The surface this antibody covers on its target, a DUF4258 domain-containing protein, consists of two helical stretches, the short loop joining them, and a few nearby strand and loop residues. It mixes charged side chains with hydrophobic ones. All structures and binding outcomes here are computer predictions, not measurements.

Target sequence: MELLLSKHALEQARERGVGINEIKETVQKGAKNLQSKEEGKIVSLYRHIKVIFKKLKNKYFVISVMIRREQNGK

Starting antibody Fv: VH: EVQLQQSGAELVKPGSSVKISCKTSGDTFTDHHINWVKQSHGKSLEWIGNIYPKSGFTRYNQKFKGKATLTVDKSSSTAYIQLNSLTSEDSAVYYCARMSVAGPVGEVYYFDYWGQGTTLTVSS VL: DIVMTQSPASLSASVGDTVTITCRASEFISNLLTWYQQKQGGSPQLLVYAASKLGDAVPSRFSGSGSGTQFSLKINRLQPEDFGTYYCQHTHSPPYAFGGGTKLEIK

Co-folded model of the target and the binder:
């Protein structure tokens, strides 16, 4: 599985201390919901991590990375 | 050169609270997570949690939720750990450590600089 | 949680020896493993990150290897300043667990 992170997603991951392997696990193993059919956005939830991504031909494009059920570190 | 300077040793009674400081110098404080590590009996190392100074974002080892609170003061480049409801089990050396990233997409985290440690003794 | 099992717990060796310390992860952690050295009375110090990359100013007699779940730290031509305790740590996902340590003692 190959991931591409948007600049925004990379900044969010670094800010939250979320590693690339946590993102990969979330995309692969998380409970998935279609956020927008027209935009092809998929929300995946795994443990404490929420990832929003799009499915490309042979890659996954990560748009957003967040920590679930928590304020964003505040 | 990067340095992390911790506050001095603490001797406290059970049931009290303590706040340990970690002052960073020699680099940009807001660019690196500060991690806290407990070392019991001079051997076992346990990760407590970390904080990103720029945003105040925290992640905790679930074992230490409710025991430890991590904060920062950006104006003084200082990170803090507060430990509450102290017992003899909390007696340990506490370290702060700076987290750095490596790899093509910043996927490898590791602790590149450590404070000198703060000995906490909880004595009845 | 990912558990790091480090062996041996202690090791006696002479100056000039070659020693190997191992660390095993309970789950796949790719190369997200770091080795630290703690000399008596000191704090942990970075030796190796990303399983095999040496930290700044770390002598080349140290080498790390492994991937996945099995990792090793090798110290060639052991020097007096190498005695102390060695720890592995993963950073795959929190909690960022450490191994139990290997105390390297002079014989």
């Amino acid at each position: 599985m190959e991931l591409l992170l948007s600049k925004h997603a990379l900044e969010q991951a670094r800010e939250r201390g979320v590693g690339i392997n946590e993102i990969k696990e979330t995309v692969q193993k998380g409970a998935k919901n279609l956020q927008s059919k027209e935009e092809g956005k998929i929300v995946s939830l795994y443990r404490h991590i929420k990832v929003i991504f799009k499915k490309l031909k042979n890659k996954y494009f990560v748009i957003s990375v967040m920590i679930r059920r928590e304020q964003n570190g505040k | 050169e990067v340095q992390l300077q911790q506050s001095g040793a603490e001797l406290v009674k059970p049931g009290s609270s303590v706040k340990i400081s970690c002052k960073t110098s020699g680099d940009t404080f807001t660019d690196h997570h500060i991690n806290w590590v407990k070392q019991s009996h001079g051997k076992s190392l346990e990760w407590i949690g970390n904080i990103y100074p720029k945003s105040g974002f925290t992640r905790y080892n679930q074992k230490f939720k409710g025991k430890a609170t991590l904060t920062v003061d950006k104006s003084s480049s200082t990170a803090y750990i507060q430990l509450n409801s102290l017992t003899s089990e909390d007696s340990a050396v506490y370290y702060c450590a700076r987290m750095s990233v490596a790899g093509p997409v910043g996927e490898v985290y590791y602790f590149d600089y450590w404070g000198q440690g703060t000995t906490l003794t909880v004595s009845s | 949680d990912i558990v790091m099992t480090q062996s041996p717990a202690s090791l006696s060796a002479s100056v000039g020896d070659t020693v190997t310390i191992t660390c095993r992860a309970s789950e796949f952690i790719s190369n997200l493993l770091t080795w630290y050295q703690q000399k008596q009375g000191g704090s942990p110090q970075l030796l190796v990150y990303a399983a095999s990359k040496l930290g700044d100013a770390v002598p080349s007699r140290f080498s790390g290897s492994g991937s996945g779940t099995q990792f090793s730290l090798k110290i060639n031509r052991l020097q007096p300043e190498d005695f102390g305790t060695y720890y592995c740590q993963h950073t795959h996902s929190p909690p960022y667990a450490f191994g139990g340590g290997t105390k390297l003692e002079i014989k």

Antibody residues carry the prefix H: for the heavy chain or L: for the light chain, and target residues have none. Numbering is sequential along each chain.

## H:F57N

Q: What happens when H:F57N trades an aromatic ring in CDR-H2 for a small amide?

A: The variant is predicted to bind worse than the starting design and is dropped. Neither has a reliable placement on the target, so no particular contact can be blamed.

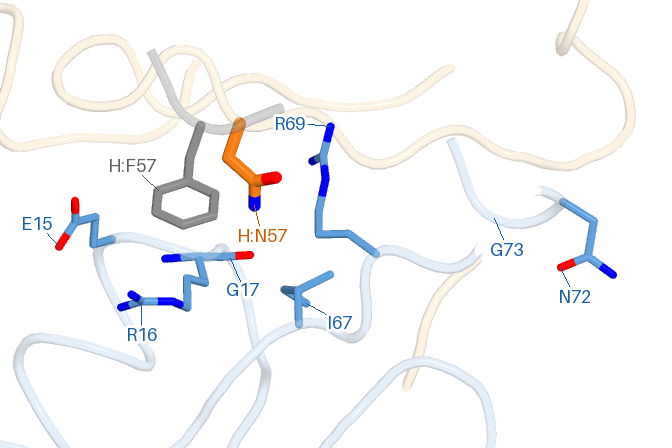
H:F57N, with the old side chain gray, the new one orange, and target residues including E15, R16 and I67 blue. Dashes in these pictures mark polar contacts in a single prediction; the text counts only contacts that most of the models share.

## H:V105L

Q: Does a slightly longer hydrophobic side chain in CDR-H3, H:V105L, make a difference?

A: Predicted binding is about the same, so valine stays. The docking is uncertain with either residue, leaving no contacts to compare.

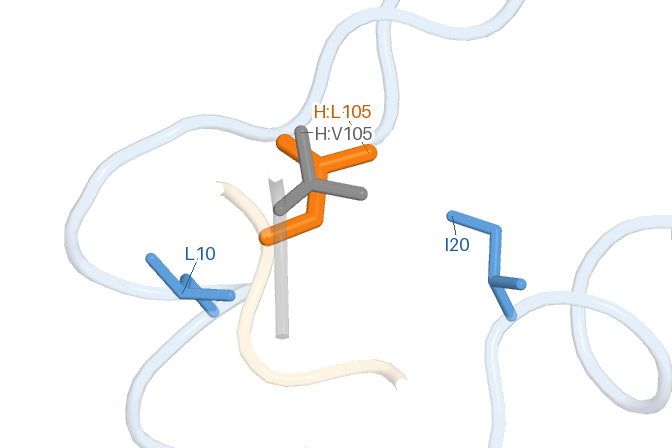
H:V105L with target residues L10 and I20.

## H:S55T

Q: What about H:S55T, which keeps a CDR-H2 hydroxyl and adds a methyl group?

A: The modelled interface neither improves nor deteriorates appreciably. How the antibody sits remains unresolved, and the starting design is retained.

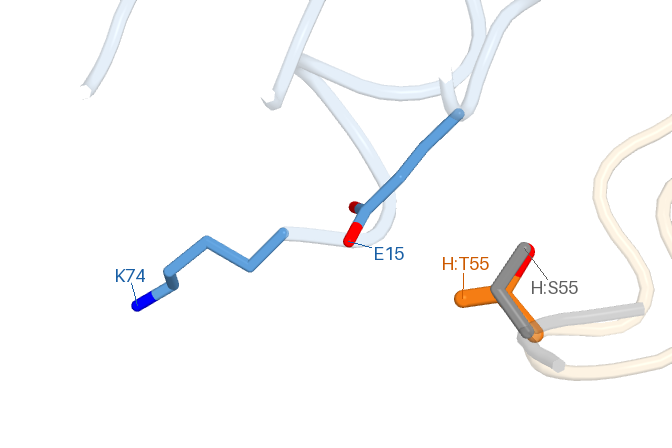
H:S55T with target residues E15 and K74.

## L:L32P

Q: How does CDR-L1 respond to a proline, L:L32P?

A: This mutation is predicted to stabilize the complex, and the variant becomes the best design so far. The antibody now has a credible placement, although L:P32 makes no consistent contact with the target. Proline restricts the backbone, so it may help indirectly by shaping the loop.

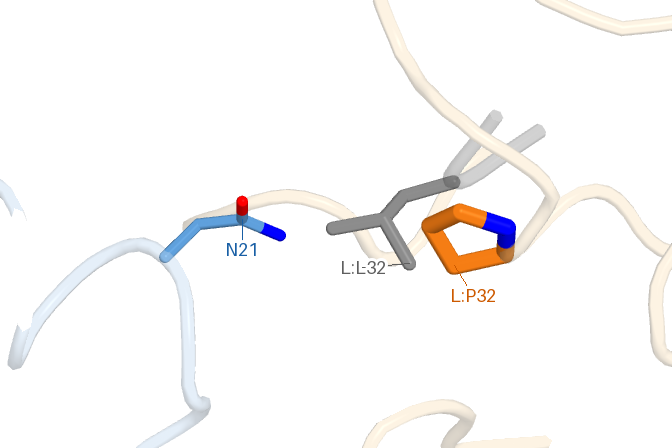
L:L32P with target residue N21.

## H:Y109V

Q: What follows when H:Y109V puts a short, branched side chain in place of a CDR-H3 tyrosine?

A: A weaker binder is expected, and tyrosine stays. H:Y109 lies against G17 and V18 in the target's loop and hydrogen-bonds to the V18 backbone. With valine the docking becomes uncertain again, perhaps because it is too short to cover that loop.

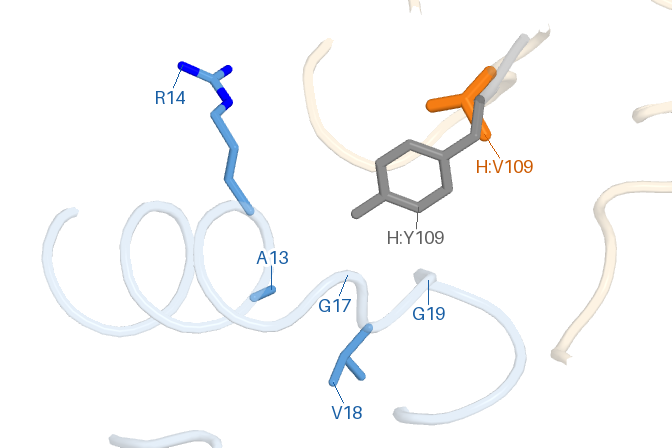
H:Y109V with target residues including G17, V18 and G19.

## H:G106L

Q: H:G106L adds a side chain where CDR-H3 has none. What is the effect?

A: The modelled interface improves greatly, and the mutation joins L:L32P in the best design so far. Glycine only grazes G19 and I20. Leucine rests against L10, A13 and R14, while its backbone hydrogen-bonds to that of I20. Those helical residues, counting the hydrocarbon stem of R14, probably offer a nonpolar patch that glycine leaves uncovered.

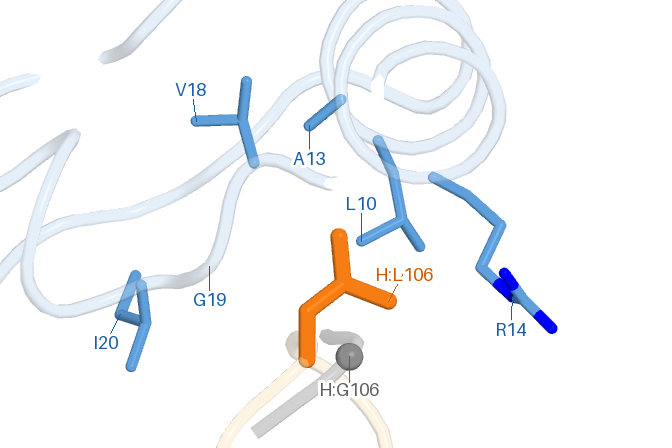
H:G106L with target residues including L10, A13, R14 and I20.

## H:L106F

Q: How does an aromatic ring compare at the same position, in H:L106F?

A: It is predicted to diminish binding, so leucine is kept. Phenylalanine still meets L10, A13 and R14, but the backbone hydrogen bond to I20 is gone. Elsewhere, H:V105 gains contact with L10 and L:S93 loses contact with E22. The ring may nudge the loop out of position.

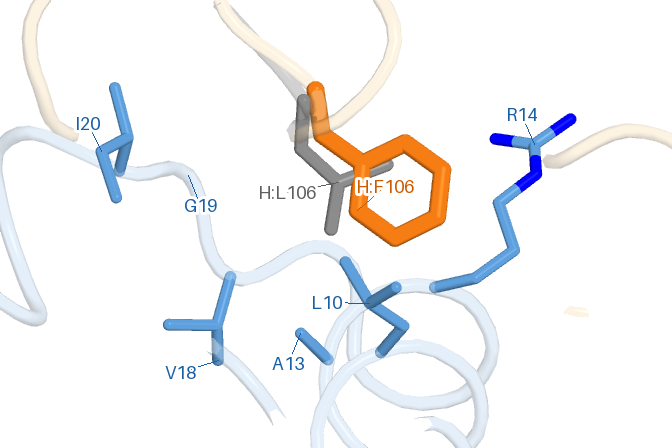
H:L106F with target residues including L10, A13, R14 and I20.

## H:L106E

Q: And a negative charge there, H:L106E?

A: This variant is predicted to bind far worse and is discarded. Glutamate merely brushes I20, giving up both the backbone hydrogen bond and the packing against L10, A13 and R14. No salt bridge to R14 appears, which suggests that this spot suits hydrocarbon despite the nearby positive charge.

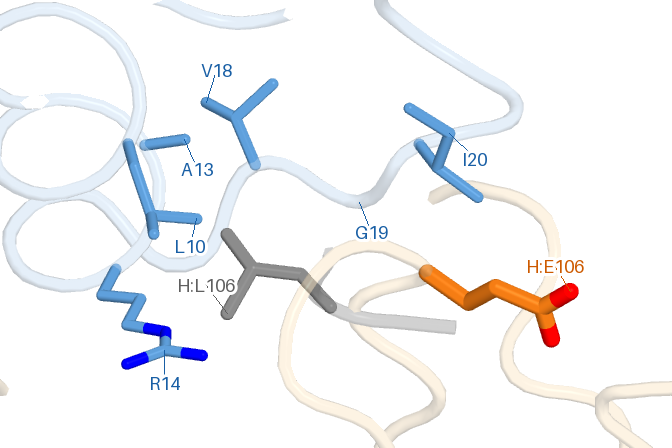
H:L106E with target residues including L10, R14 and I20.

## H:Y52Q

Q: Does it matter if H:Y52Q replaces a CDR-H2 ring with a flexible amide?

A: Little changes in predicted binding, and tyrosine stays. Both residues lie against E15. H:S55 gains contact with E15, while H:D31 loses a backbone hydrogen bond to R14, and these shifts may offset each other.

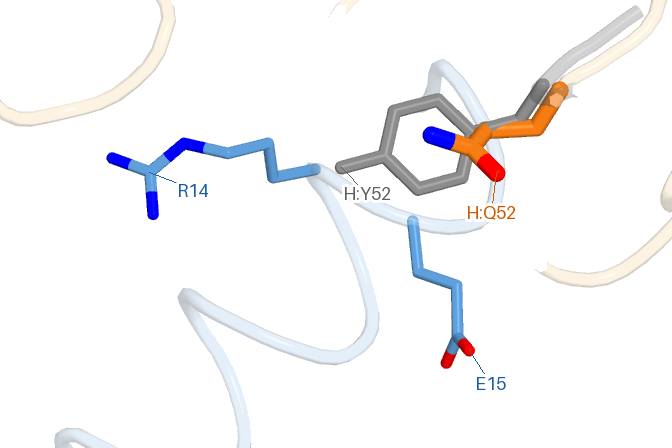
H:Y52Q with target residues R14 and E15.

## H:M99E

Q: What does H:M99E, an acid for a methionine at the base of CDR-H3, do?

A: It is predicted to destabilize the complex and is not kept. Methionine hardly reaches R14, whereas glutamate forms a salt bridge with it. H:H33 also gains a hydrogen bond to the R14 backbone, but loses its bond to the G17 backbone, and H:Y109 loses contact with G17. The charge pair may not repay the looser hold on the loop and the cost of stripping water from glutamate.

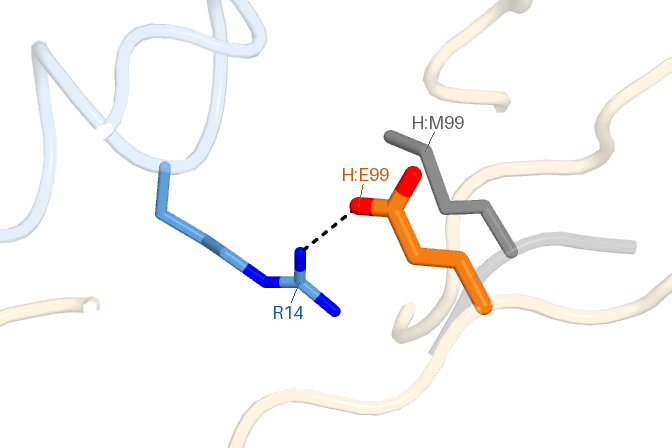
H:M99E with target residue R14.

## L:P94L

Q: What comes of exchanging a CDR-L3 proline for leucine, L:P94L?

A: The variant is expected to bind about as well, and proline remains. L:P94 sits against E22, while leucine instead makes a backbone hydrogen bond to R47, and L:S93 loses its own E22 contact. The contacts rearrange with no evident net benefit.

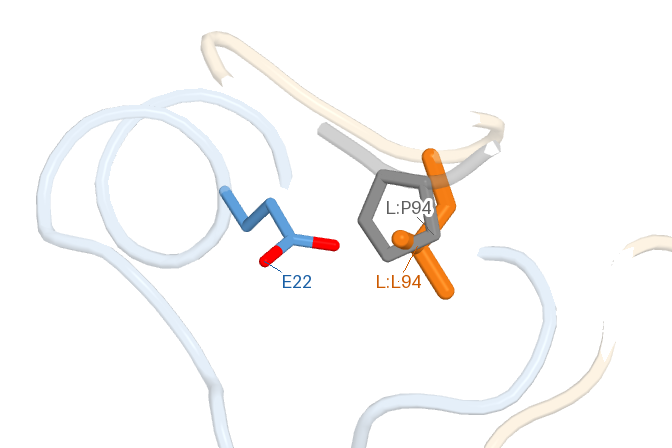
L:P94L with target residue E22.

## H:Y109E

Q: How does H:Y109E fare, with a carboxylate replacing the CDR-H3 phenol?

A: The modelled interface deteriorates sharply, and the mutation is dropped. In the best design so far, tyrosine covers G17, V18 and G19 and hydrogen-bonds to the V18 backbone. The glutamate variant cannot be placed reliably. A flexible, charged side chain is probably a poor substitute for a flat ring on this loop.

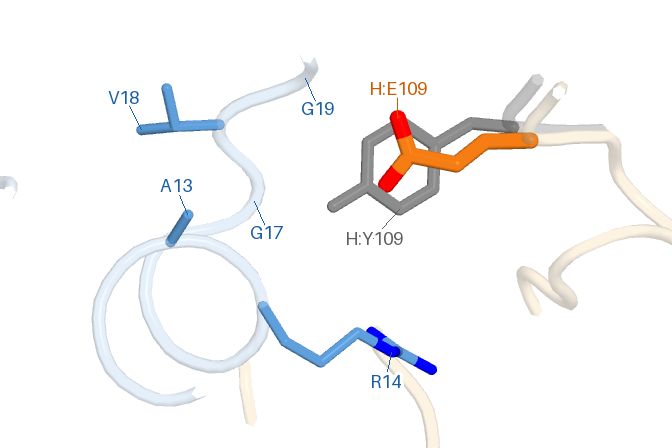
H:Y109E laid onto the earlier design's pose, with target residues including G17, V18 and G19.

## H:H32V

Q: Does H:H32V, from histidine to valine in CDR-H1, shift the balance?

A: Predicted binding holds roughly steady, and histidine is retained. It has only a glancing contact with R14, and valine has no persistent contact at all, so there seems little to lose.

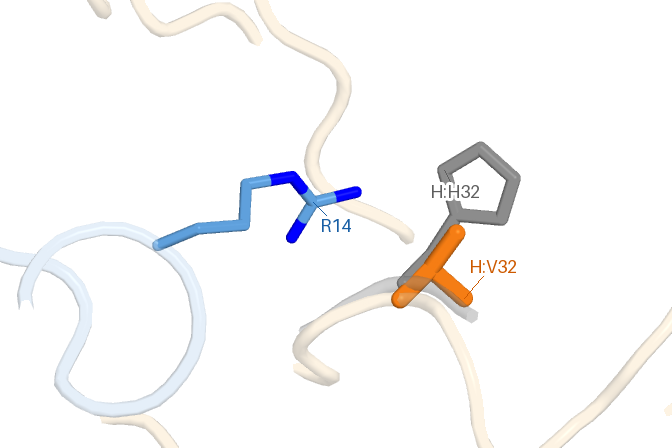
H:H32V with target residue R14.

## H:L106Y

Q: What does a ring bearing a hydroxyl bring to CDR-H3 in H:L106Y?

A: A much weaker binder is expected, so leucine stays. Like phenylalanine, tyrosine keeps contact with L10, A13 and R14 but loses the backbone hydrogen bond to I20. These contacts do not explain why it suffers more, though its hydroxyl may be hard to accommodate on a nonpolar patch.

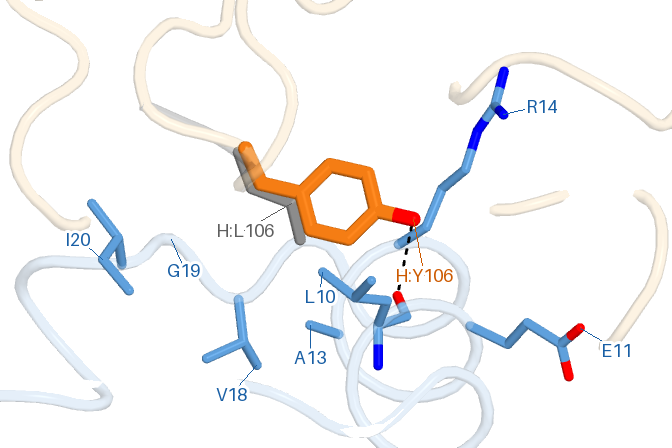
H:L106Y with target residues including L10, E11, A13, R14 and I20.

## H:Y109F

Q: What happens when H:Y109F removes only the hydroxyl from this CDR-H3 tyrosine?

A: The mutation is predicted to boost binding and is carried forward. Phenylalanine still covers G17, V18 and G19, although the hydrogen bond to V18 disappears, as does the backbone bond from H:D31 to R14. Taken with the valine and glutamate variants, this suggests that the ring is what counts. The hydroxyl may cost more to desolvate than its bond returns.

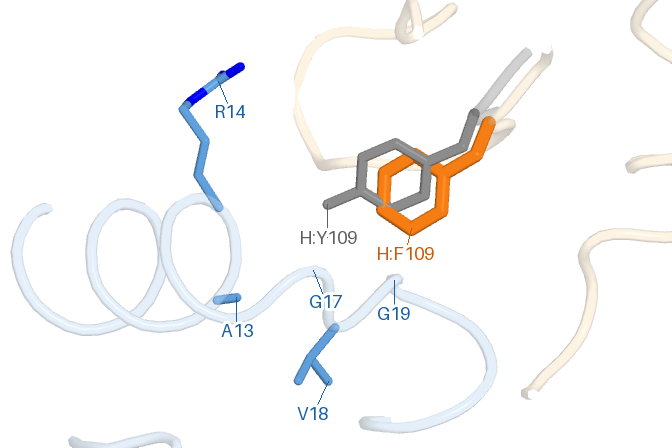
H:Y109F with target residues including G17, V18 and G19.

## What the target wants

The best design overall carries L:L32P + H:G106L + H:Y109F and is predicted to bind far better than the start.

Its sequence: VH: EVQLQQSGAELVKPGSSVKISCKTSGDTFTDHHINWVKQSHGKSLEWIGNIYPKSGFTRYNQKFKGKATLTVDKSSSTAYIQLNSLTSEDSAVYYCARMSVAGPVLEVFYFDYWGQGTTLTVSS VL: DIVMTQSPASLSASVGDTVTITCRASEFISNPLTWYQQKQGGSPQLLVYAASKLGDAVPSRFSGSGSGTQFSLKINRLQPEDFGTYYCQHTHSPPYAFGGGTKLEIK

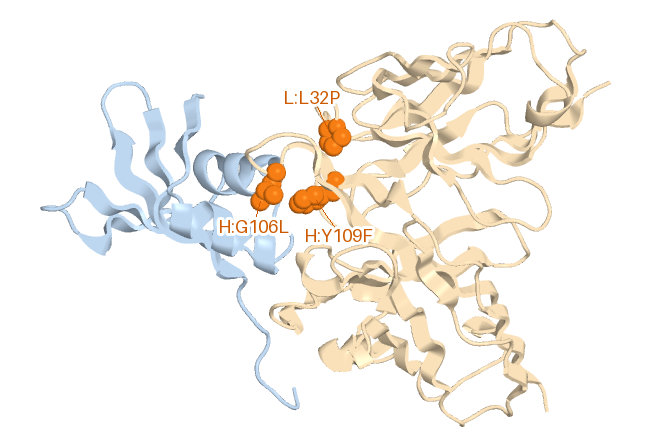
The whole final complex, with the target pale blue, the antibody pale orange, and side chains that differ from the start as orange spheres.

The predictions favor a hydrophobic grip from CDR-H3: leucine at H:106 against L10, A13 and R14, with its backbone bonded to I20, and an aromatic ring at H:109, preferably phenylalanine, across the G17 to G19 loop. They also favor proline at L:32, apparently as indirect support.

Around this core in the model, H:V105 and H:E107 meet I20, H:Y52 meets E15, and H:F57, preferred to asparagine, covers E15 and R16. Polar contacts, untested by mutation, complete the site. H:H33 and H:R59 hydrogen-bond to the target's backbone, L:H92 bonds to E25, and the positive H:R59 and H:K65 pair with E22 and E70, respectively.

The predictions disfavor glycine or the aromatics tried at H:106, valine at H:109, and glutamate at H:99, H:106 or H:109. On this surface, they favor well-fitted nonpolar side chains over a polar bond added at the expense of packing.